The starting design is a minibinder of 88 residues, built against a minor tail protein from an unclassified member of the Caudoviricetes, the tailed phages. Every structure and every outcome here is computed: the effects come from a structure prediction model's view of the interface, and no experiment has confirmed them.

The target's sequence, possibly one domain of the protein, is: MTAPTPPADAQWGIQWEVFIQPDGRPGPPQQPEYTQPYPVSYDDNGQPIPLTEDQQTANAAAYAQYLSLLEQWREDITAYDAQTAALISDDANWRTTVFSAADEATARTMYPIIKQGNEGNPQTRNFILVWALPVNWTAAPE

The binder's starting sequence is: SEELREFAEELRERLYEYFEEIDDREEREDYLEEMKEEYLESVEGYSPEEEAVILVFANFFTEAYNSRDPEEQYERMKRSFEKFIESL

Predicted starting complex, target first:
Amino acid sequence: MTAPTPPADAQWGIQWEVFIQPDGRPGPPQQPEYTQPYPVSYDDNGQPIPLTEDQQTANAAAYAQYLSLLEQWREDITAYDAQTAALISDDANWRTTVFSAADEATARTMYPIIKQGNEGNPQTRNFILVWALPVNWTAAPE
Amino acid sequence: SEELREFAEELRERLYEYFEEIDDREEREDYLEEMKEEYLESVEGYSPEEEAVILVFANFFTEAYNSRDPEEQYERMKRSFEKFIESL
Repeated sequence: MTAPTPPADAQWGIQWEVFIQPDGRPGPPQQPEYTQPYPVSYDDNGQPIPLTEDQQTANAAAYAQYLSLLEQWREDITAYDAQTAALISDDANWRTTVFSAADEATARTMYPIIKQGNEGNPQTRNFILVWALPVNWTAAPE
Repeated sequence: SEELREFAEELRERLYEYFEEIDDREEREDYLEEMKEEYLESVEGYSPEEEAVILVFANFFTEAYNSRDPEEQYERMKRSFEKFIESL
């Protein structure tokens, strides 16, 4: 079975699908940052001023907290990525779009470039060259 | 062709400059829409090949926009653009 032959006055385009994120989805969790509460400072001679034991303890506690937050973030970002993959795998989150070309020759020139150029983009899929019968409006009865 | 590759490289450089200056997610999306309108609705028409290149770059901004981390976003976009330009 062959596809139907387009008429000479067909309209031509490139069709593909685009992933649409659900409204209101929060962005990915932010990776925590470490800020040392008591950084090393220097005296007028350029020598480091030693930290007190209390300051060293506070720095160690802050670092331990940072590591705990980082571990939680790794779990959270893994869950976020799994949610993203599930959304992408759900056809309900995809919309069809058509780029209308001026004529058949234009569509045939653009199509391979658009298709190949989007091969690395997971938010687009199902690129196909398309044509349609032209629209002919008819006056409505009074 | 070498002329189309030069066009894509000039477009890439312009897009990198704007991408590096804008770090807000919504603002990047607005820029993407403005760029598509500017390039595709210009009274000075682009060739079909140039229009296709513009559409590909616009789609890569959308993909990079959903990345977890701004540096990863930028590096992914760069790799994708380089690969695409080499195919031209």

How does this design sit? In the predicted complex, its third helix lies against a target helix running roughly from Thr106 to Asn118. Binder residues Pro48, Glu49, Glu51, Ala52 and Val56 line up along it, with Leu55 reaching target Phe99. Further on, Asn59 hydrogen-bonds to target Asn118, and Asn66 to Gln21 and Gln123. Phe84, on the binder's fourth helix, rests against Ile113 and Gly117, and Arg68, in a loop, forms a salt bridge with target Asp81. This design is the first reference.

How would binding to the target shift if the binder took on Glu49Val/Phe60Ser?

Prediction: It would likely weaken, and by a large margin, so the reference stays. In the reference, Glu49 lies against target Thr109 and Ile113, and Phe60 against Gly117. With both mutations the model no longer places the binder with confidence, so there are no new contacts to compare. Serine gives up the aromatic bulk of Phe60, which may contribute, but the round cannot separate the two.

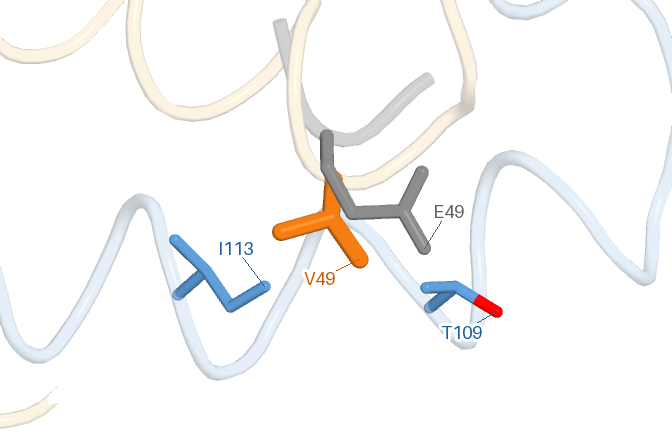
Close-up of Glu49Val, with the old side chain gray, the new one orange, and target residues Thr109 and Ile113 blue. Only one of the repeated predictions is pictured each time, with dashes for its possible hydrogen bonds; the description keeps to bonds found in a majority of the models.

Which direction does binding move with Pro48Tyr/Arg68Val?

Prediction: Downward, steeply, and the reference is unchanged. Pro48 sits on target Thr106 and Thr109, while Arg68 contacts Ile77 and pairs with Asp81. The changed binder has no reliable predicted placement. Valine carries no charge, so it cannot keep the salt bridge to Asp81; that probably hurts, though tyrosine at 48 may matter as much.

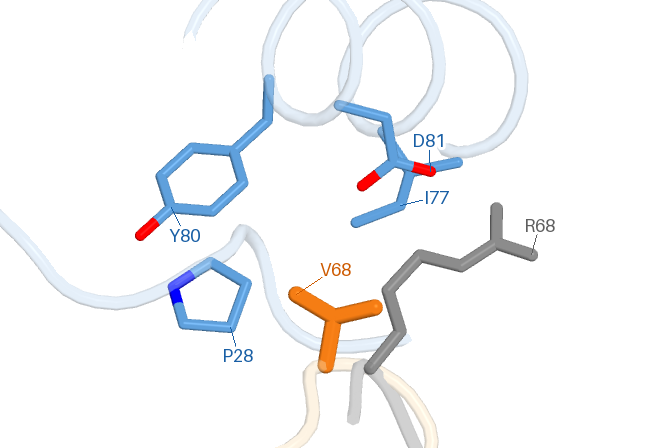
Close-up of Arg68Val, with target residues Pro28, Ile77, Tyr80 and Asp81.

Briefly: Phe60Ala/Phe84Asp and binding?

Prediction: Impairs it, plainly, and the reference holds. Phe60 covers target Gly117, and Phe84 covers Ile113 and Gly117. Afterwards Ala60 only grazes Asn121 and Asp84 only grazes Gly117. The likely reason is the loss of two aromatic surfaces, with a charge now placed near greasy Ile113. How much each mutation costs is not resolved.

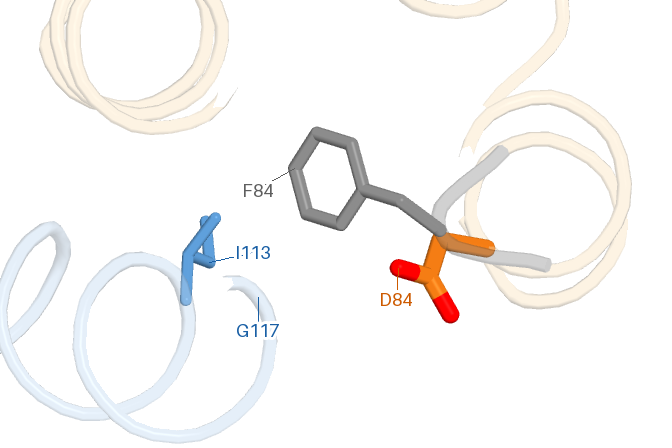
Close-up of Phe84Asp, with target residues Ile113 and Gly117.

Kindly let me know what you would expect Leu4Met/Glu49Tyr to do to the strength of binding, if anything.

Prediction: Probably weaken it, severely; the reference remains. Leu4, on the first helix, makes only slight contact with target Ile113, whereas Glu49 rests on both Thr109 and Ile113. The model loses its grip on the pose once both change. Tyrosine is much bulkier than glutamate and may not fit against this helix, but the contacts do not settle the matter.

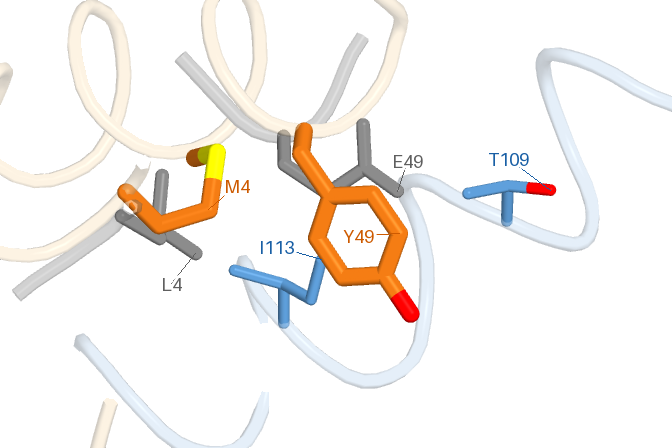
Close-up of Glu49Tyr and Leu4Met, with target residues Thr109 and Ile113.

I'm sorry to bother you, but could you say whether Ser80Asn is a favourable change for binding the target?

Prediction: Neutral, neither favourable nor harmful, so the reference is kept. Ser80, on the fourth helix, has no steady target contact, and Asn80 gains just a light touch on Gly120. Swapping one small polar residue for another at the edge of the interface probably changes too little to register.

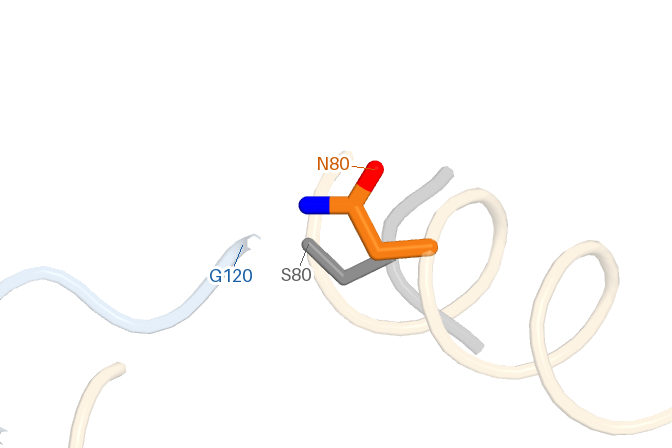
Close-up of Ser80Asn, with target residue Gly120.

How would binding shift if the binder took on Arg25Asn/Val56Pro?

Prediction: It would likely weaken, and drastically; the reference stands. Arg25, on the second helix, makes a marginal contact with target Gln21. Val56 is more central, lying on Ile114 and Gly117. No dependable pose survives the pair. Proline tends to disrupt the middle of a helix, which is the likelier source of trouble, although the two mutations are not tested apart.

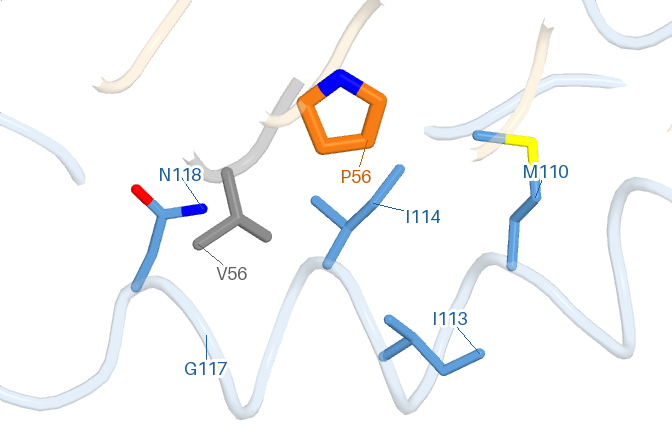
Close-up of Val56Pro, with target residues Met110, Ile113, Ile114, Gly117 and Asn118.

Which direction does binding move with Ala52Leu?

Prediction: Downward, a long way, and the reference does not change. Ala52 nestles against target Met110, Ile113 and Ile114. Leucine is just as nonpolar but larger, and with it the predicted placement becomes unreliable. Because this mutation is made alone, the loss belongs to it; the probable reason is that there is no room for the extra bulk.

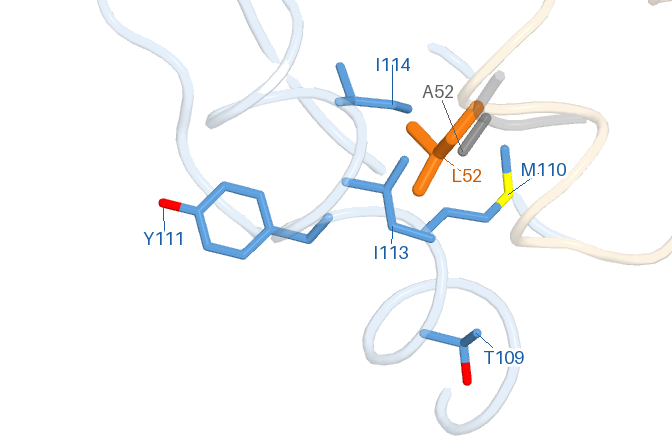
Close-up of Ala52Leu, the variant laid onto the earlier design's pose, with target residues Thr109, Met110, Tyr111, Ile113 and Ile114.

Briefly: Glu51Gln/Phe60His and binding?

Prediction: Improves it, plainly, and this double mutant becomes the new reference. Gln51 keeps the contact Glu51 has with target Met110, but without the negative charge, which probably suits a nonpolar neighbour better. His60 trades the firm contact of Phe60 with Gly117 for light ones with Gly117, Asn118 and Asn121. Leu55 also gains contact with Ile114. The benefit belongs to the pair, not to either alone.

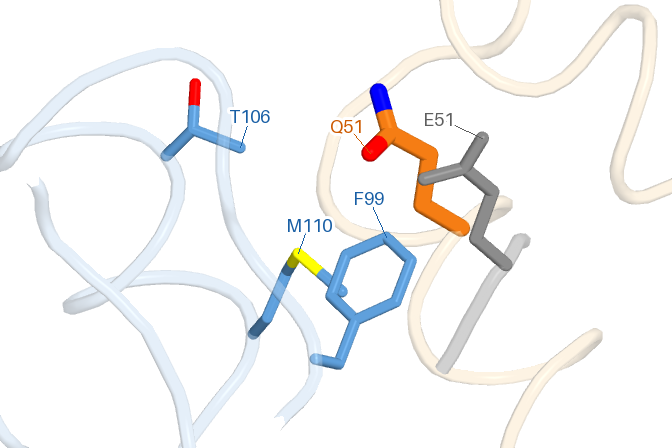
Close-up of Glu51Gln, with target residues Phe99, Thr106 and Met110.

Kindly let me know what you would expect Ser80Thr/Phe84Arg to do to the strength of binding, if anything.

Prediction: Probably weaken it, by a large step; the reference, with Gln51 and His60, is retained. Thr80 loses the faint contacts Ser80 has with target Gly120 and Asn121. Arg84 still lies on Gly117 but leaves Ile113, and Leu55 lets go of Ile114. His60 gains a hydrogen bond to the backbone of Gly117, which does not make up the difference. A charged side chain replacing an aromatic one beside Ile113 is the likely problem.

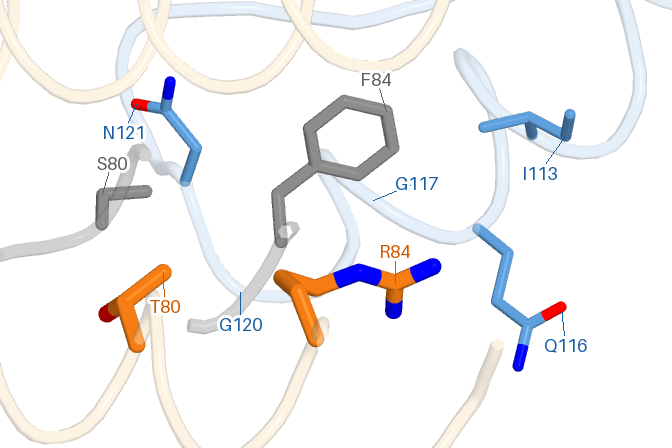
Close-up of Phe84Arg and Ser80Thr, with target residues Ile113, Gln116, Gly117, Gly120 and Asn121.

I'm sorry to trouble you again, but is His60Met/Ser80Asn a favourable change for binding the target?

Prediction: Neutral, neither favourable nor harmful, and the reference carries on. Met60 keeps a slight contact with target Asn121 but drops those His60 has with Gly117 and Asn118. Asn80 keeps a light touch on Gly120 and loses the one on Asn121. All these contacts are weak to begin with, which may be why their loss hardly matters.

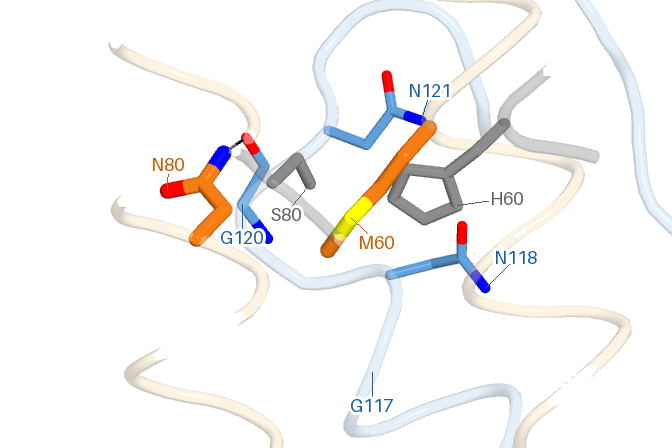
Close-up of His60Met and Ser80Asn, with target residues Gly117, Asn118, Gly120 and Asn121.

How would binding shift if the binder took on Val56Asn?

Prediction: It would likely weaken, clearly though not drastically, so the reference stays. Val56 lies on target Ile114 and Gly117. Asn56 keeps Gly117 and gains hydrogen bonds to Asn118 and to the backbone of Ile113, while His60 bonds to the backbone of Gly117. What disappears is the contact with Ile114. A polar side chain is probably a poor replacement there, even with new hydrogen bonds.

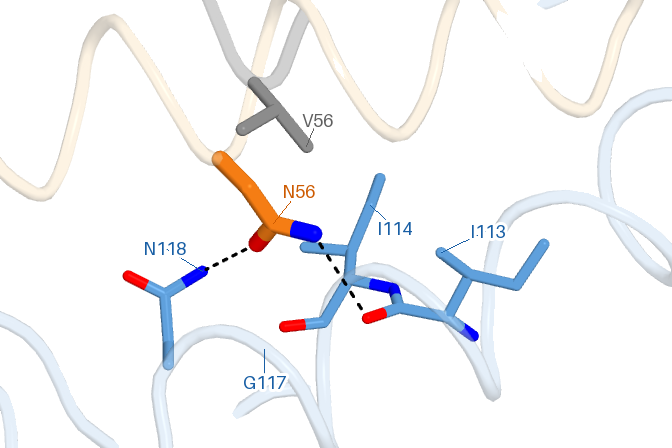
Close-up of Val56Asn, with target residues Ile113, Ile114, Gly117 and Asn118.

Which direction does binding move with Ala52Leu, now that the reference carries Gln51 and His60?

Prediction: Downward, again by a large margin, and the reference is untouched. Ala52 still fits against target Met110, Ile113 and Ile114, and leucine again leaves the model without a trustworthy pose. The improved surroundings do not rescue it, which fits the idea that size is the obstacle.

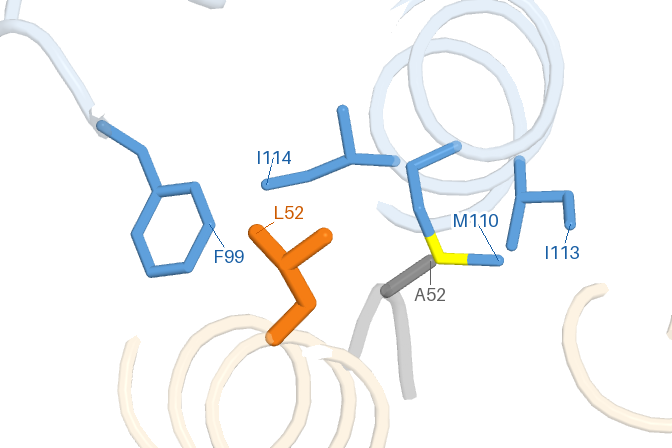
Close-up of Ala52Leu, with target residues Phe99, Met110, Ile113 and Ile114.

Briefly: Glu49Ala/Phe84Leu and binding?

Prediction: Impairs it, plainly; the reference holds. Ala49 has only faint contact with target Thr109 and Ile113, where Glu49 sits firmly. Leu84 keeps Gly117 but loses Ile113. New contacts appear, from His60 to the backbone of Gly117, Arg68 to Tyr80 and Leu88 to Ile113, yet they do not compensate. Both replacements are smaller, so lost surface is a reasonable explanation, shared between them.

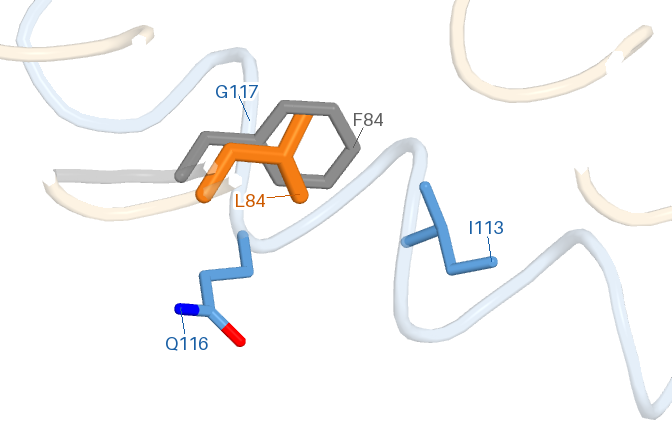
Close-up of Phe84Leu, the old binder laid onto the new pose, with target residues Ile113, Gln116 and Gly117.

Kindly let me know what you would expect Ala52Met to do to the strength of binding, if anything.

Prediction: Probably weaken it, severely, leaving the reference in place. Methionine is long and flexible, but it fares no better than leucine: the confident placement of Ala52 against target Met110, Ile113 and Ile114 is gone. Too much side chain in a tight spot remains the simplest inference.

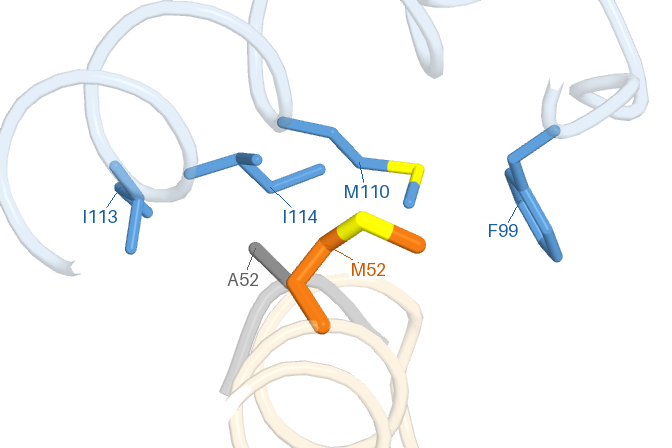
Close-up of Ala52Met, the variant laid onto the earlier design's pose, with target residues Phe99, Met110, Ile113 and Ile114.

One more favour: could you say whether Glu63Ala is a favourable change for binding the target?

Prediction: Yes, favourable, by a plain margin, and it joins Gln51 and His60 in a new reference. Glu63, late in the third helix, only skims target Asn121 and Gln123; Ala63 settles against Gln123. Glutamate's charge has no partner among these contacts, so a small neutral residue probably sits more comfortably. The mutation is made alone, so the gain is its own.

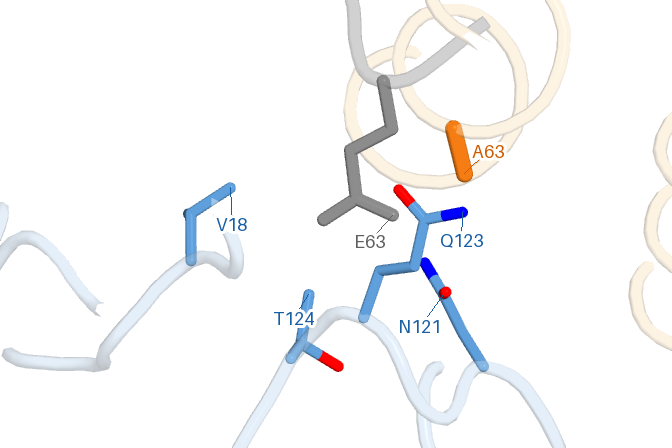
Close-up of Glu63Ala, with target residues Val18, Asn121, Gln123 and Thr124.

How would binding shift if the binder took on Ala52Leu/Asn59Asp?

Prediction: It would likely weaken, by a large margin, and the reference stays. This time leucine has a modelled pose, touching target Met110 and Ile114 but not Ile113. Asp59 hydrogen-bonds to Trp16 and Asn118, and its backbone keeps the bond to Asn121. Elsewhere Pro48 loses Thr106 and Thr109, and Val43 loses Phe99, while Gln51 gains Phe99 and Arg68 gains Asp81. Bulk at 52 is again the likely culprit; the share due to Asp59 is unknown.

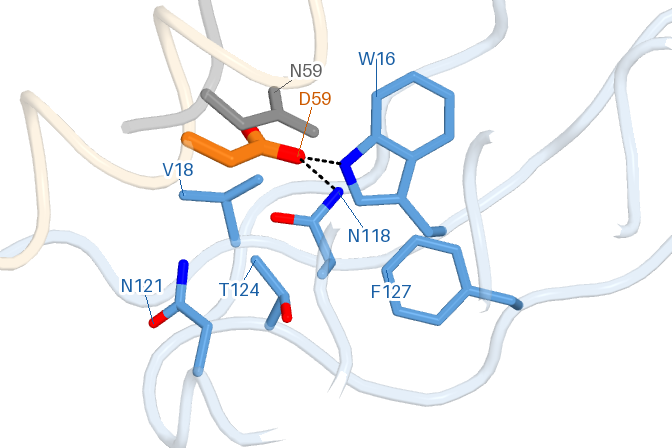
Close-up of Asn59Asp, with target residues Trp16, Val18, Asn118, Asn121, Thr124 and Phe127.

Which design comes out best? It is the last reference, the starting design with Glu51Gln, Phe60His and Glu63Ala, and its predicted binding is far stronger than the start's.

The best design's sequence is: SEELREFAEELRERLYEYFEEIDDREEREDYLEEMKEEYLESVEGYSPEEQAVILVFANHFTAAYNSRDPEEQYERMKRSFEKFIESL

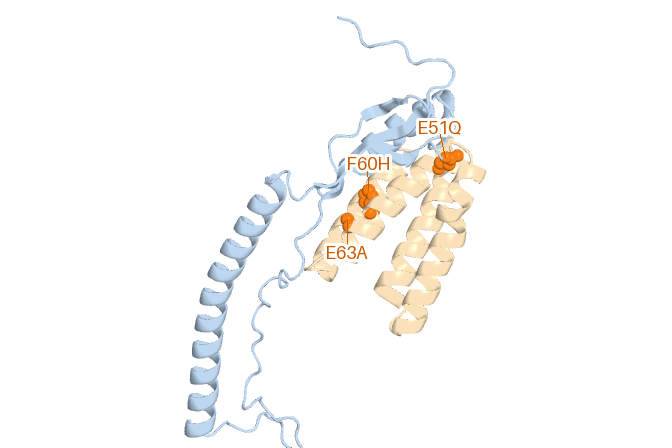
The whole final complex, target pale blue and binder pale orange, with the side chains that differ from the start shown as orange spheres.

What, then, does this target want from a binder? The predictions favor a third helix that lies close against the target's Thr106 to Asn118 helix. Position 52 needs to be small: alanine works, while leucine and methionine fail badly even as single mutations. Position 56 calls for a compact nonpolar residue such as valine; asparagine alone is worse, and proline falls in a failed pair. Position 84 appears to need phenylalanine's aromatic bulk, since aspartate, arginine and leucine all lose, though always alongside another mutation. Glu49 is also best left alone, with the same caveat, and for reasons the contacts leave unclear.

Where the binder's glutamates face uncharged target residues, losing the charge can help: alanine at 63 does so by itself, glutamine at 51 only as part of a pair. Position 60 is looser, with histidine and methionine about equal, and position 80 accepts serine or asparagine. Asn59 and Arg68 make polar contacts worth keeping, but neither is tested alone. Above all, the predictions advise against adding bulk at 52 or putting polar or charged groups against Ile113 and Ile114 in place of nonpolar ones.